User: The target is a DUF4296 domain-containing protein from Panacibacter.

Target sequence: MKKLFVTILVCCAFACTSPDKMPEDVMNIEQMKPIVWDMMRAGMLVQNQFRLDTATQKKEAVANYQKVFDIHGTTKDAFYHSYQYYLEHPDKHKILLDSVAAYANRQRIDLFKKLHEE

Starting binder: MEELKEELRKFLFKAMQELEKKLPEAIKKIEEKGKGKNPEEVEKEIDKVQEEFLKIMLILFEFLMKLDLDDD

In silico complex, binder last:
């Protein structure tokens, strides 16, 4: 009885102390949001504009992803490191996806068309 | 292994293409049902459907992104 009660108290304290601190090298949701949206659009542009040859589509998508990283002042490794953090934390990953979808819904097709028309 | 990655990429692209085709169809259906109704309520329903489609597209895109960024 005593040992079970102490164990429960320790678990509760552990859970309560952890939720608000993110690693310094992980981008928060507000930083990730526009990057993820731009990457999705860059990947989908390749599908709609280029041949269905998957090897060529991959090479063009990777090139477009690099442009997105450059525009946002990040790198492939820094972005992927941040993204893996969200994948390892399902509650934060869900919030990220919900935030990107809401962000994308507020953004207009016009921005997407401008990137495509270059 | 490369053959499997290629097949997965084709599948993911095809799934995303089919979902992209389905979105206009869903919107058209909502507009048809909403004829004569409050335009603001119809617009809200369209926005909600667009958000749900975007979430599904984002999940599929996550897998595609991993395949594209994998240096292996």
């Amino acid at each position: 009885m005593k040992k079970l009660f102490v164990t429960i108290l320790v678990c509760c304290a552990f859970a309560c102390t952890s939720p608000d601190k993110m690693p310094e090298d992980v981008m928060n949701i507000e930083q990730m949001k526009p990057i993820v949206w731009d990457m999705m659009r860059a990947g989908m542009l390749v599908q709609n504009q280029f041949r269905l040859d998957t090897a060529t589509q991959k090479k063009e998508a990777v090139a477009n992803y690099q442009k997105v990283f450059d525009i946002h002042g990040t790198t492939k490794d820094a972005f992927y490191h941040s993204y893996q953090y969200y994948l390892e934390h399902p509650d934060k990953h869900k919030i990220l996806l919900d935030s990107v979808a809401a962000y994308a819904n507020r953004q207009r097709i016009d921005l997407f068309k401008k990137l495509h028309e270059e | 292994m490369e053959e499997l990655k290629e097949e997965l990429r084709k599948f993911l692209f095809k799934a995303m293409q089919e979902l992209e085709k389905k979105l206009p169809e869903a919107i058209k259906k909502i507009e048809e049902k909403g004829k004569g109704k409050n335009p603001e309520e119809v617009e809200k329903e369209i926005d909600k459907v667009q958000e749900e489609f975007l979430k599904i597209m984002l999940i599929l895109f996550e897998f595609l992104m991993k395949l594209d960024l994998d240096d292996d």

Expert: All structures and outcomes here are computed predictions, with no experimental confirmation.

User: I'm thinking about K10S and D68V for the binder. Worth it?

Expert: Probably not; binding is predicted to fall. V68 nestles against the target's K58, A61, V62 and Y65 but loses aspartate's hydrogen bond to Y65, while S10 hardly reaches target T54. Either edit could be responsible.

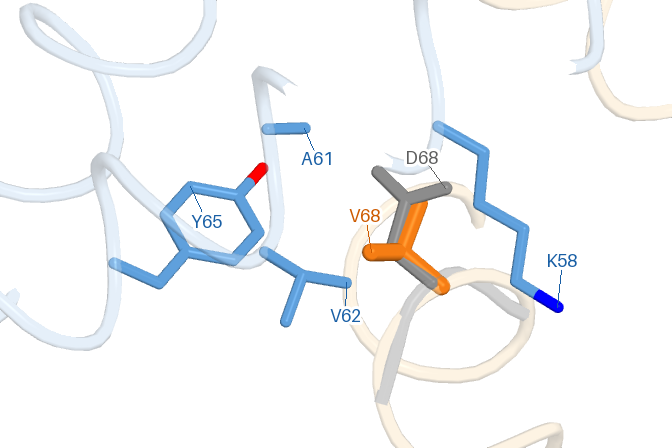
D68V beside target K58, A61, V62 and Y65, with the old side chain gray, the new one orange and target residues blue. Dashes in these pictures mark polar contacts in a single prediction; the text follows the consensus of the predictions, so the two can differ.

User: Should I expect D47E, E51Y and K55P to boost binding?

Expert: No, expect a steep decline. The original residues touch the target's D98, A101 and N105, but the variant has no reliable pose. Proline may disrupt the binder's second helix, besides removing K55's salt bridge to D98.

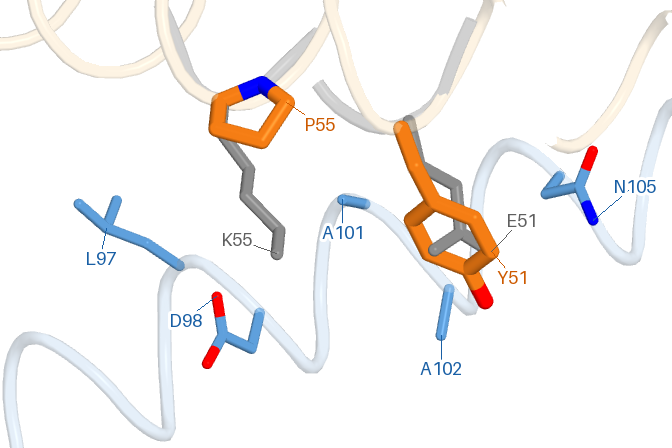
E51Y and K55P with target D98, A101 and N105.

User: True or false: with D47S and Q50T, predicted binding falls below the running best.

Expert: False; it is predicted to bind better, and becomes the running best. S47 hydrogen-bonds to target N105, replacing a backbone bond, and T50 rests against N105, which Q50 only grazed. Short polar side chains seem to fit here.

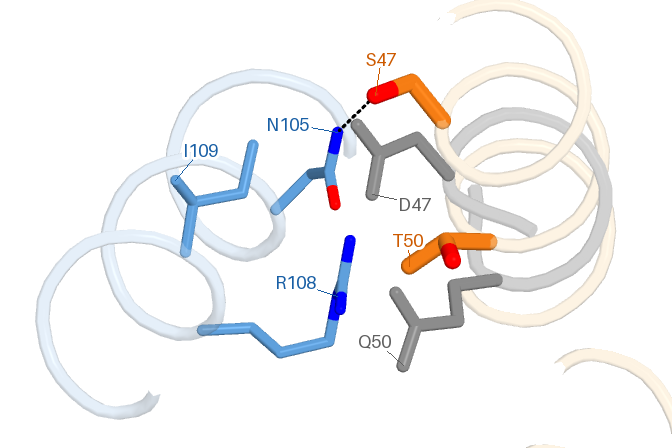
D47S and Q50T with target N105, R108 and I109.

User: Are R9G and K55R worth a trial?

Expert: Probably not; weaker binding is predicted. G9 loses arginine's hydrogen bonds to target Q57, and R55 trades the salt bridge with target D98 for a hydrogen bond to H93. Glycine may also loosen the binder's first helix.

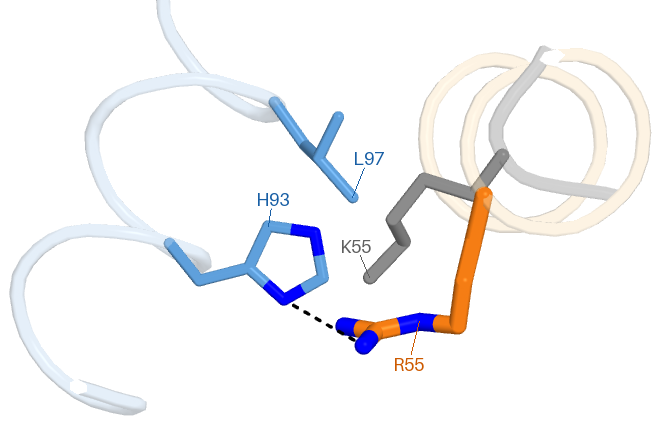
K55R with target H93 and L97, the old binder overlaid on the new pose.

User: Should I expect a boost from I46A, F61E and D70L?

Expert: No, expect a large drop. F61 lies against the target's M39, M40 and Y65; E61 hydrogen-bonds to Y65 but loses M39. Charge in this greasy patch is a likely cause, though the edits aren't separated. A46 has no stable contact, and L70 meets target Y80.

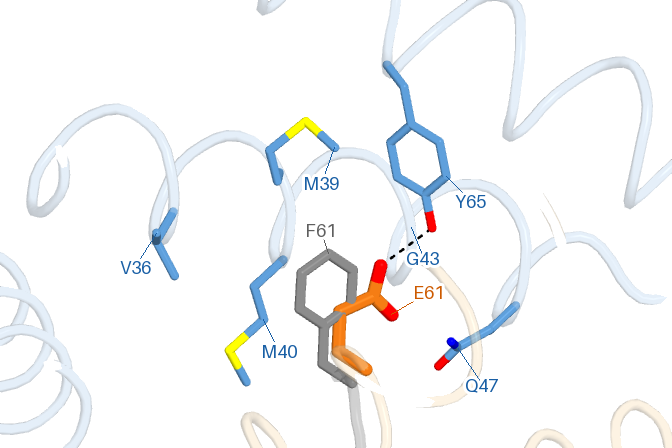
F61E with target M39, M40 and Y65.

User: True or false: R9K, L58E and E62R weaken predicted binding.

Expert: True, it is predicted to bind far less well, and no dependable pose emerges. R9 hydrogen-bonded to target Q57, and E62 to target Y83 and H93. L58 sat among the target's nonpolar M40, L97, V100 and A101, where burying glutamate is probably costly.

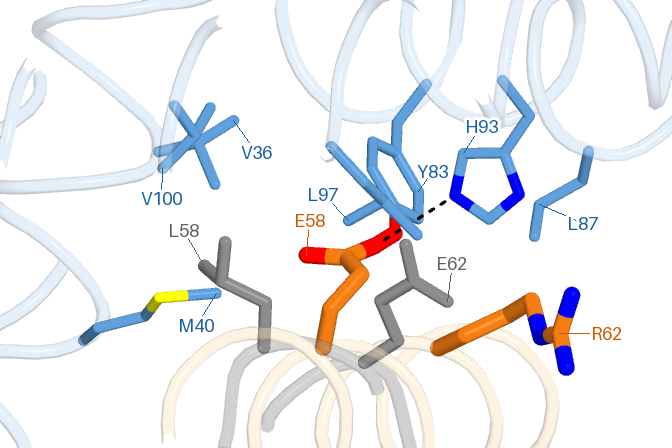
L58E and E62R with target M40, Y83, H93, L97 and V100.

User: I'm considering E51I and M65L. Worth it?

Expert: Probably, yes. A large gain in binding is predicted, making this the running best. I51 keeps glutamate's contacts with target A101 and N105, plausibly covering them without the cost of burying a charge. L65 retains target M39 and F79 and exchanges Y83 for Y65. Binder E43 also gains a salt bridge to target R108. Neither edit can claim the gain alone.

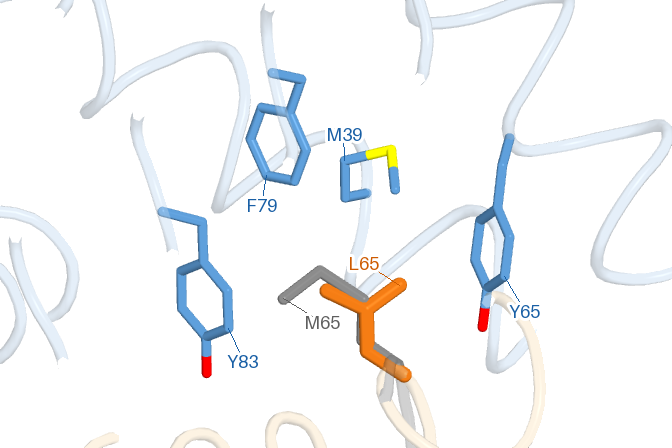
M65L with target M39, Y65, F79 and Y83.

User: Should I expect Q17F and E62S to strengthen binding?

Expert: No, expect about the same. F17 spreads over the target's M44, Q47 and N48, where glutamine only skimmed M44. S62 keeps a backbone hydrogen bond to target Y83 but loses H93. Neither edit is kept.

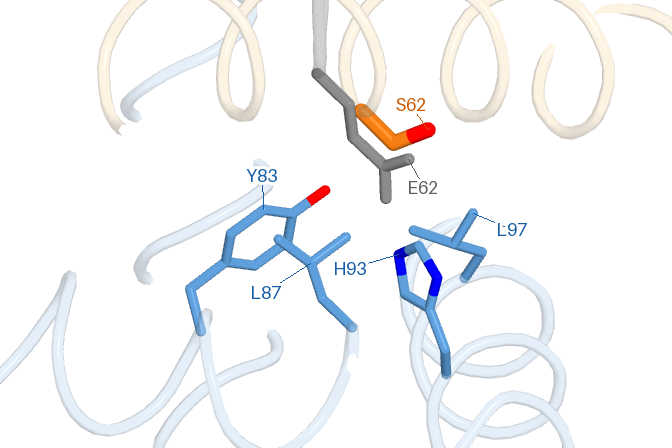
E62S with target Y83 and H93.

User: True or false: with M16F and L69K, the modelled binder no longer holds on as well as the running best.

Expert: True, predicted binding weakens. L69 touched the target's Y65, K76 and Y80, whereas K69 only brushes Y80, perhaps repelled by K76. F16 keeps target M44 but loses M40.

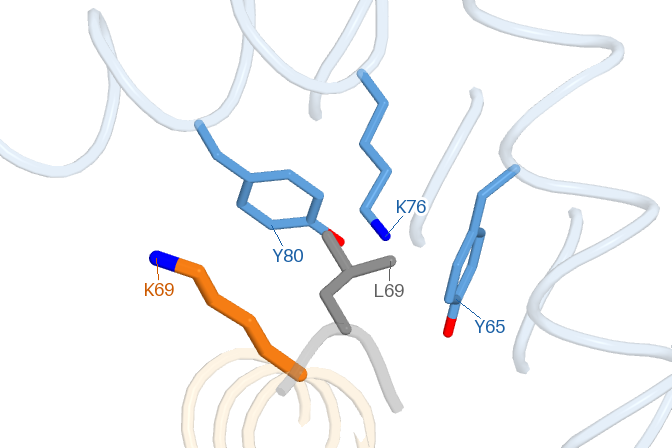
L69K with target Y65, K76 and Y80.

User: What about K55Y, E62S and L69I? Worth making?

Expert: Probably, yes. Binding is predicted to improve, and this becomes the running best. Y55 gives up a salt bridge to lie against the target's L97 and D98. S62 preserves hydrogen bonds to target Y83 and H93, and I69 moves from target Y65 and K76 toward Y83 and Q84, keeping Y80. Better nonpolar packing may explain the joint gain.

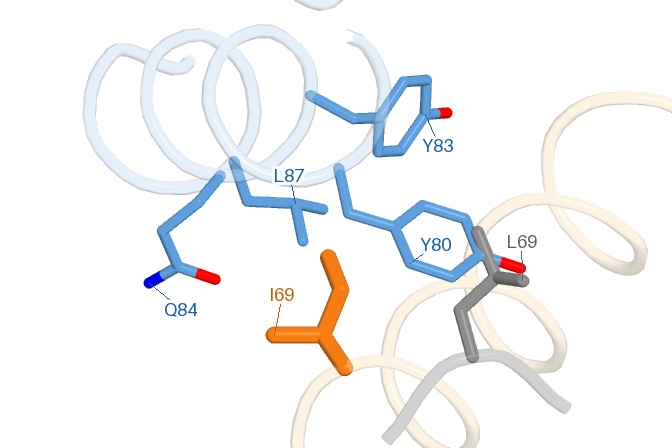
L69I with target Y80, Y83 and Q84, the old binder overlaid on the new pose.

User: Should I expect L58Q and F61N to help binding?

Expert: No, expect a sharp decline. Q58 hydrogen-bonds to the backbone of target L97 but loses M40 and A101, while N61 loses target M39 and Y65. Even uncharged polar groups seem poorly suited to this hydrophobic center.

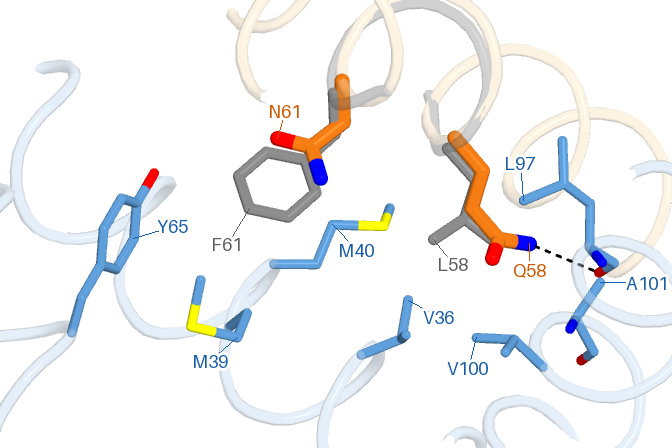
L58Q and F61N with target M39, M40, Y65, L97 and A101.

User: True or false: E20K, I51V and M57F leave predicted binding below the running best.

Expert: True, it is predicted to bind less well. K20 loses the hydrogen bond to target N48, V51 leaves target A101, A102 and N105 for L97, and F57 reaches beyond target M40 to M39 and M44. The whole binder shifts, possibly to accommodate the ring.

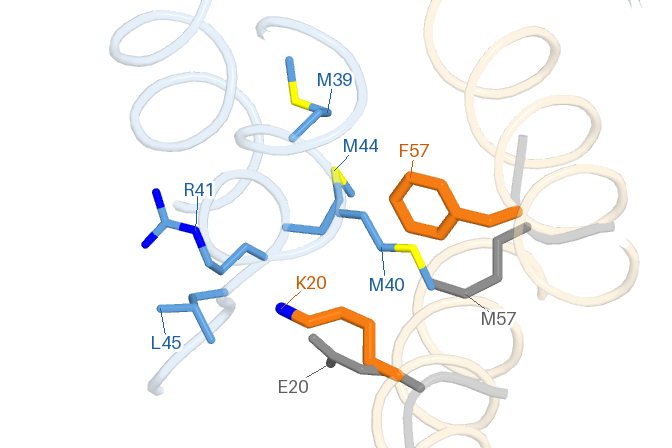
E20K and M57F with target M39, M40 and M44, the old binder overlaid on the new pose.

User: Would Q17F with E20A be worthwhile?

Expert: Not for binding; no real change is expected. Both positions lose hydrogen bonds to target N48, while F17 covers target M44, Q47 and N48. Those bonds may be dispensable, or the ring may compensate.

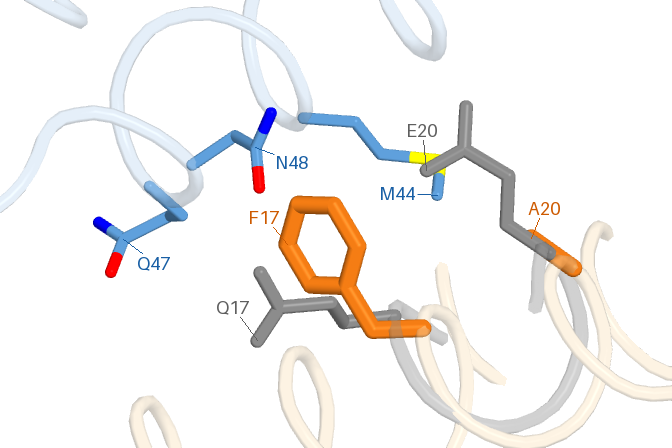
Q17F and E20A with target M44, Q47 and N48.

User: Should I expect tighter binding from N38D, E45A and L64V?

Expert: No, expect little change. None of these positions held a lasting target contact, and V64 now merely grazes target Y65. Binder S62 loses its hydrogen bonds to the target, and the contacts don't explain why that costs so little.

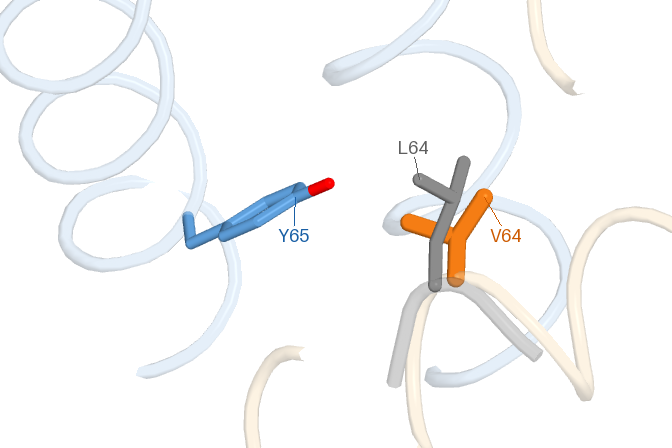
L64V with target Y65.

User: True or false: F61L and D72R reduce predicted binding.

Expert: True, a weaker hold is predicted. L61 keeps target M40 but loses M39 and Y65, suggesting that the ring's reach matters as well as its greasiness. R72 may contribute too, since its salt bridge switches from target K76 to D77.

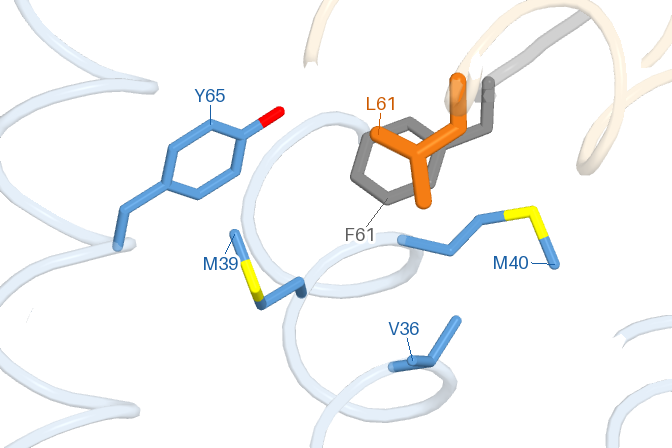
F61L with target M39, M40 and Y65.

User: I'm thinking about E6D with Q17F. Worth it?

Expert: Not for binding; it is expected to stay about level. D6 stays on target T54 and adds a salt bridge to K58. F17 touches target N48 but loses glutamine's hydrogen bond there and its contacts with M44 and Q47. These effects may cancel.

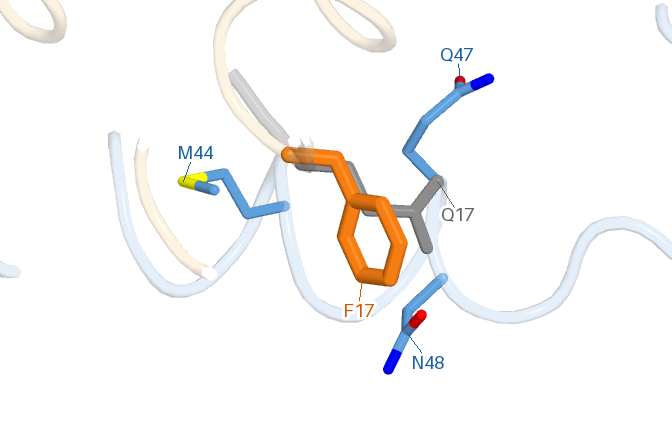
Q17F with target M44, Q47 and N48.

User: Should I expect F13M, I59V and D68S to boost binding?

Expert: No, expect much the same. M13 keeps target Q47 but loses G43 and M44, V59 draws back from target L97, and S68 touches target Y80 without aspartate's hydrogen bond. These contacts appear to be secondary.

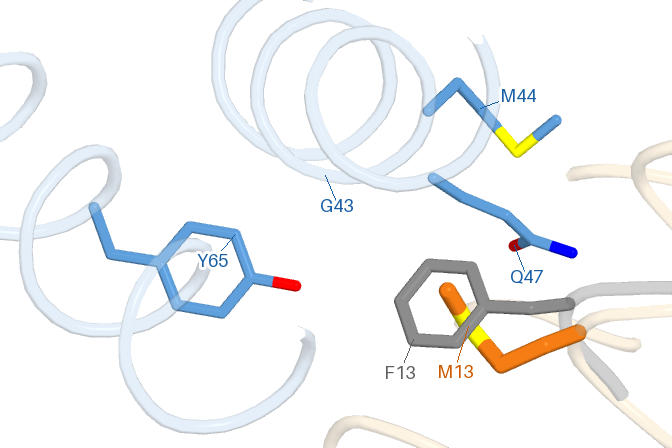
F13M with target G43, M44 and Q47.

User: True or false: with K10Y and Q17N, predicted binding falls short of the running best.

Expert: False; it is predicted to bind about as well, so the running best stands. Y10 settles on target T54, which lysine scarcely reached. The shorter N17 keeps target Q47 but loses M44 and N48, again suggesting a tolerant position.

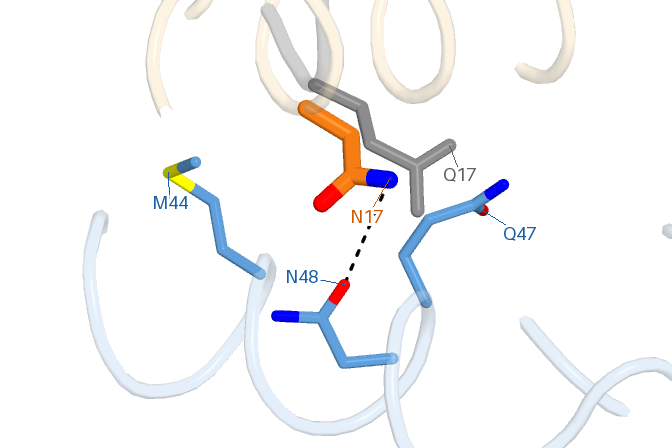
Q17N with target M44, Q47 and N48.

User: Which design is best overall?

Expert: The one carrying D47S, Q50T, E51I, K55Y, E62S, M65L and L69I. It is predicted to bind far better than the start, with a confidently modelled interface.

Final binder: MEELKEELRKFLFKAMQELEKKLPEAIKKIEEKGKGKNPEEVEKEISKVTIEFLYIMLILFSFLLKLDIDDD

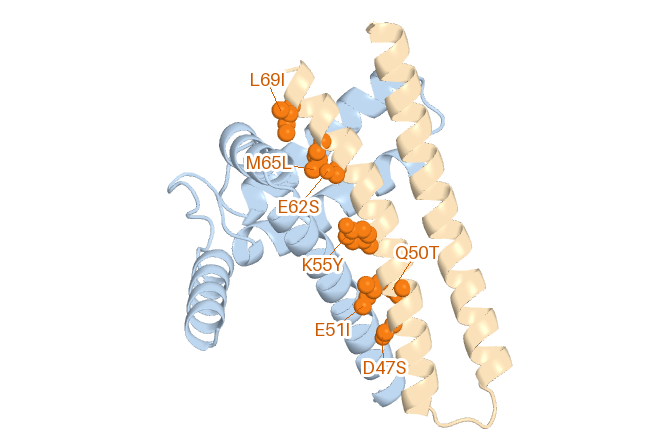
The final complex, with the target pale blue, the binder pale orange and side chains that differ from the start as orange spheres.

User: What does this target want from a binder?

Expert: The predictions favor a hydrophobic stripe along the binder's second helix. At its center, L58 meets target M40, L97, V100 and A101, and aromatic F61 spans target M39, M40 and Y65. Binder I51, L54 and Y55 extend the stripe along the target helix bearing A101, while L65 and I69 cover the target's aromatic patch around Y80 and Y83. Small polar residues suit the margins: S47 and T50 beside target N105, and S62 beside target Y83 and H93. On the first helix, binder positions 13 and 17 seem more forgiving.

The predictions disfavor charged or polar residues at binder positions 58 and 61, a smaller side chain at 61, lysine at 69, and proline or glycine within the helices. Because every trial combines edits, each of these preferences remains an inference.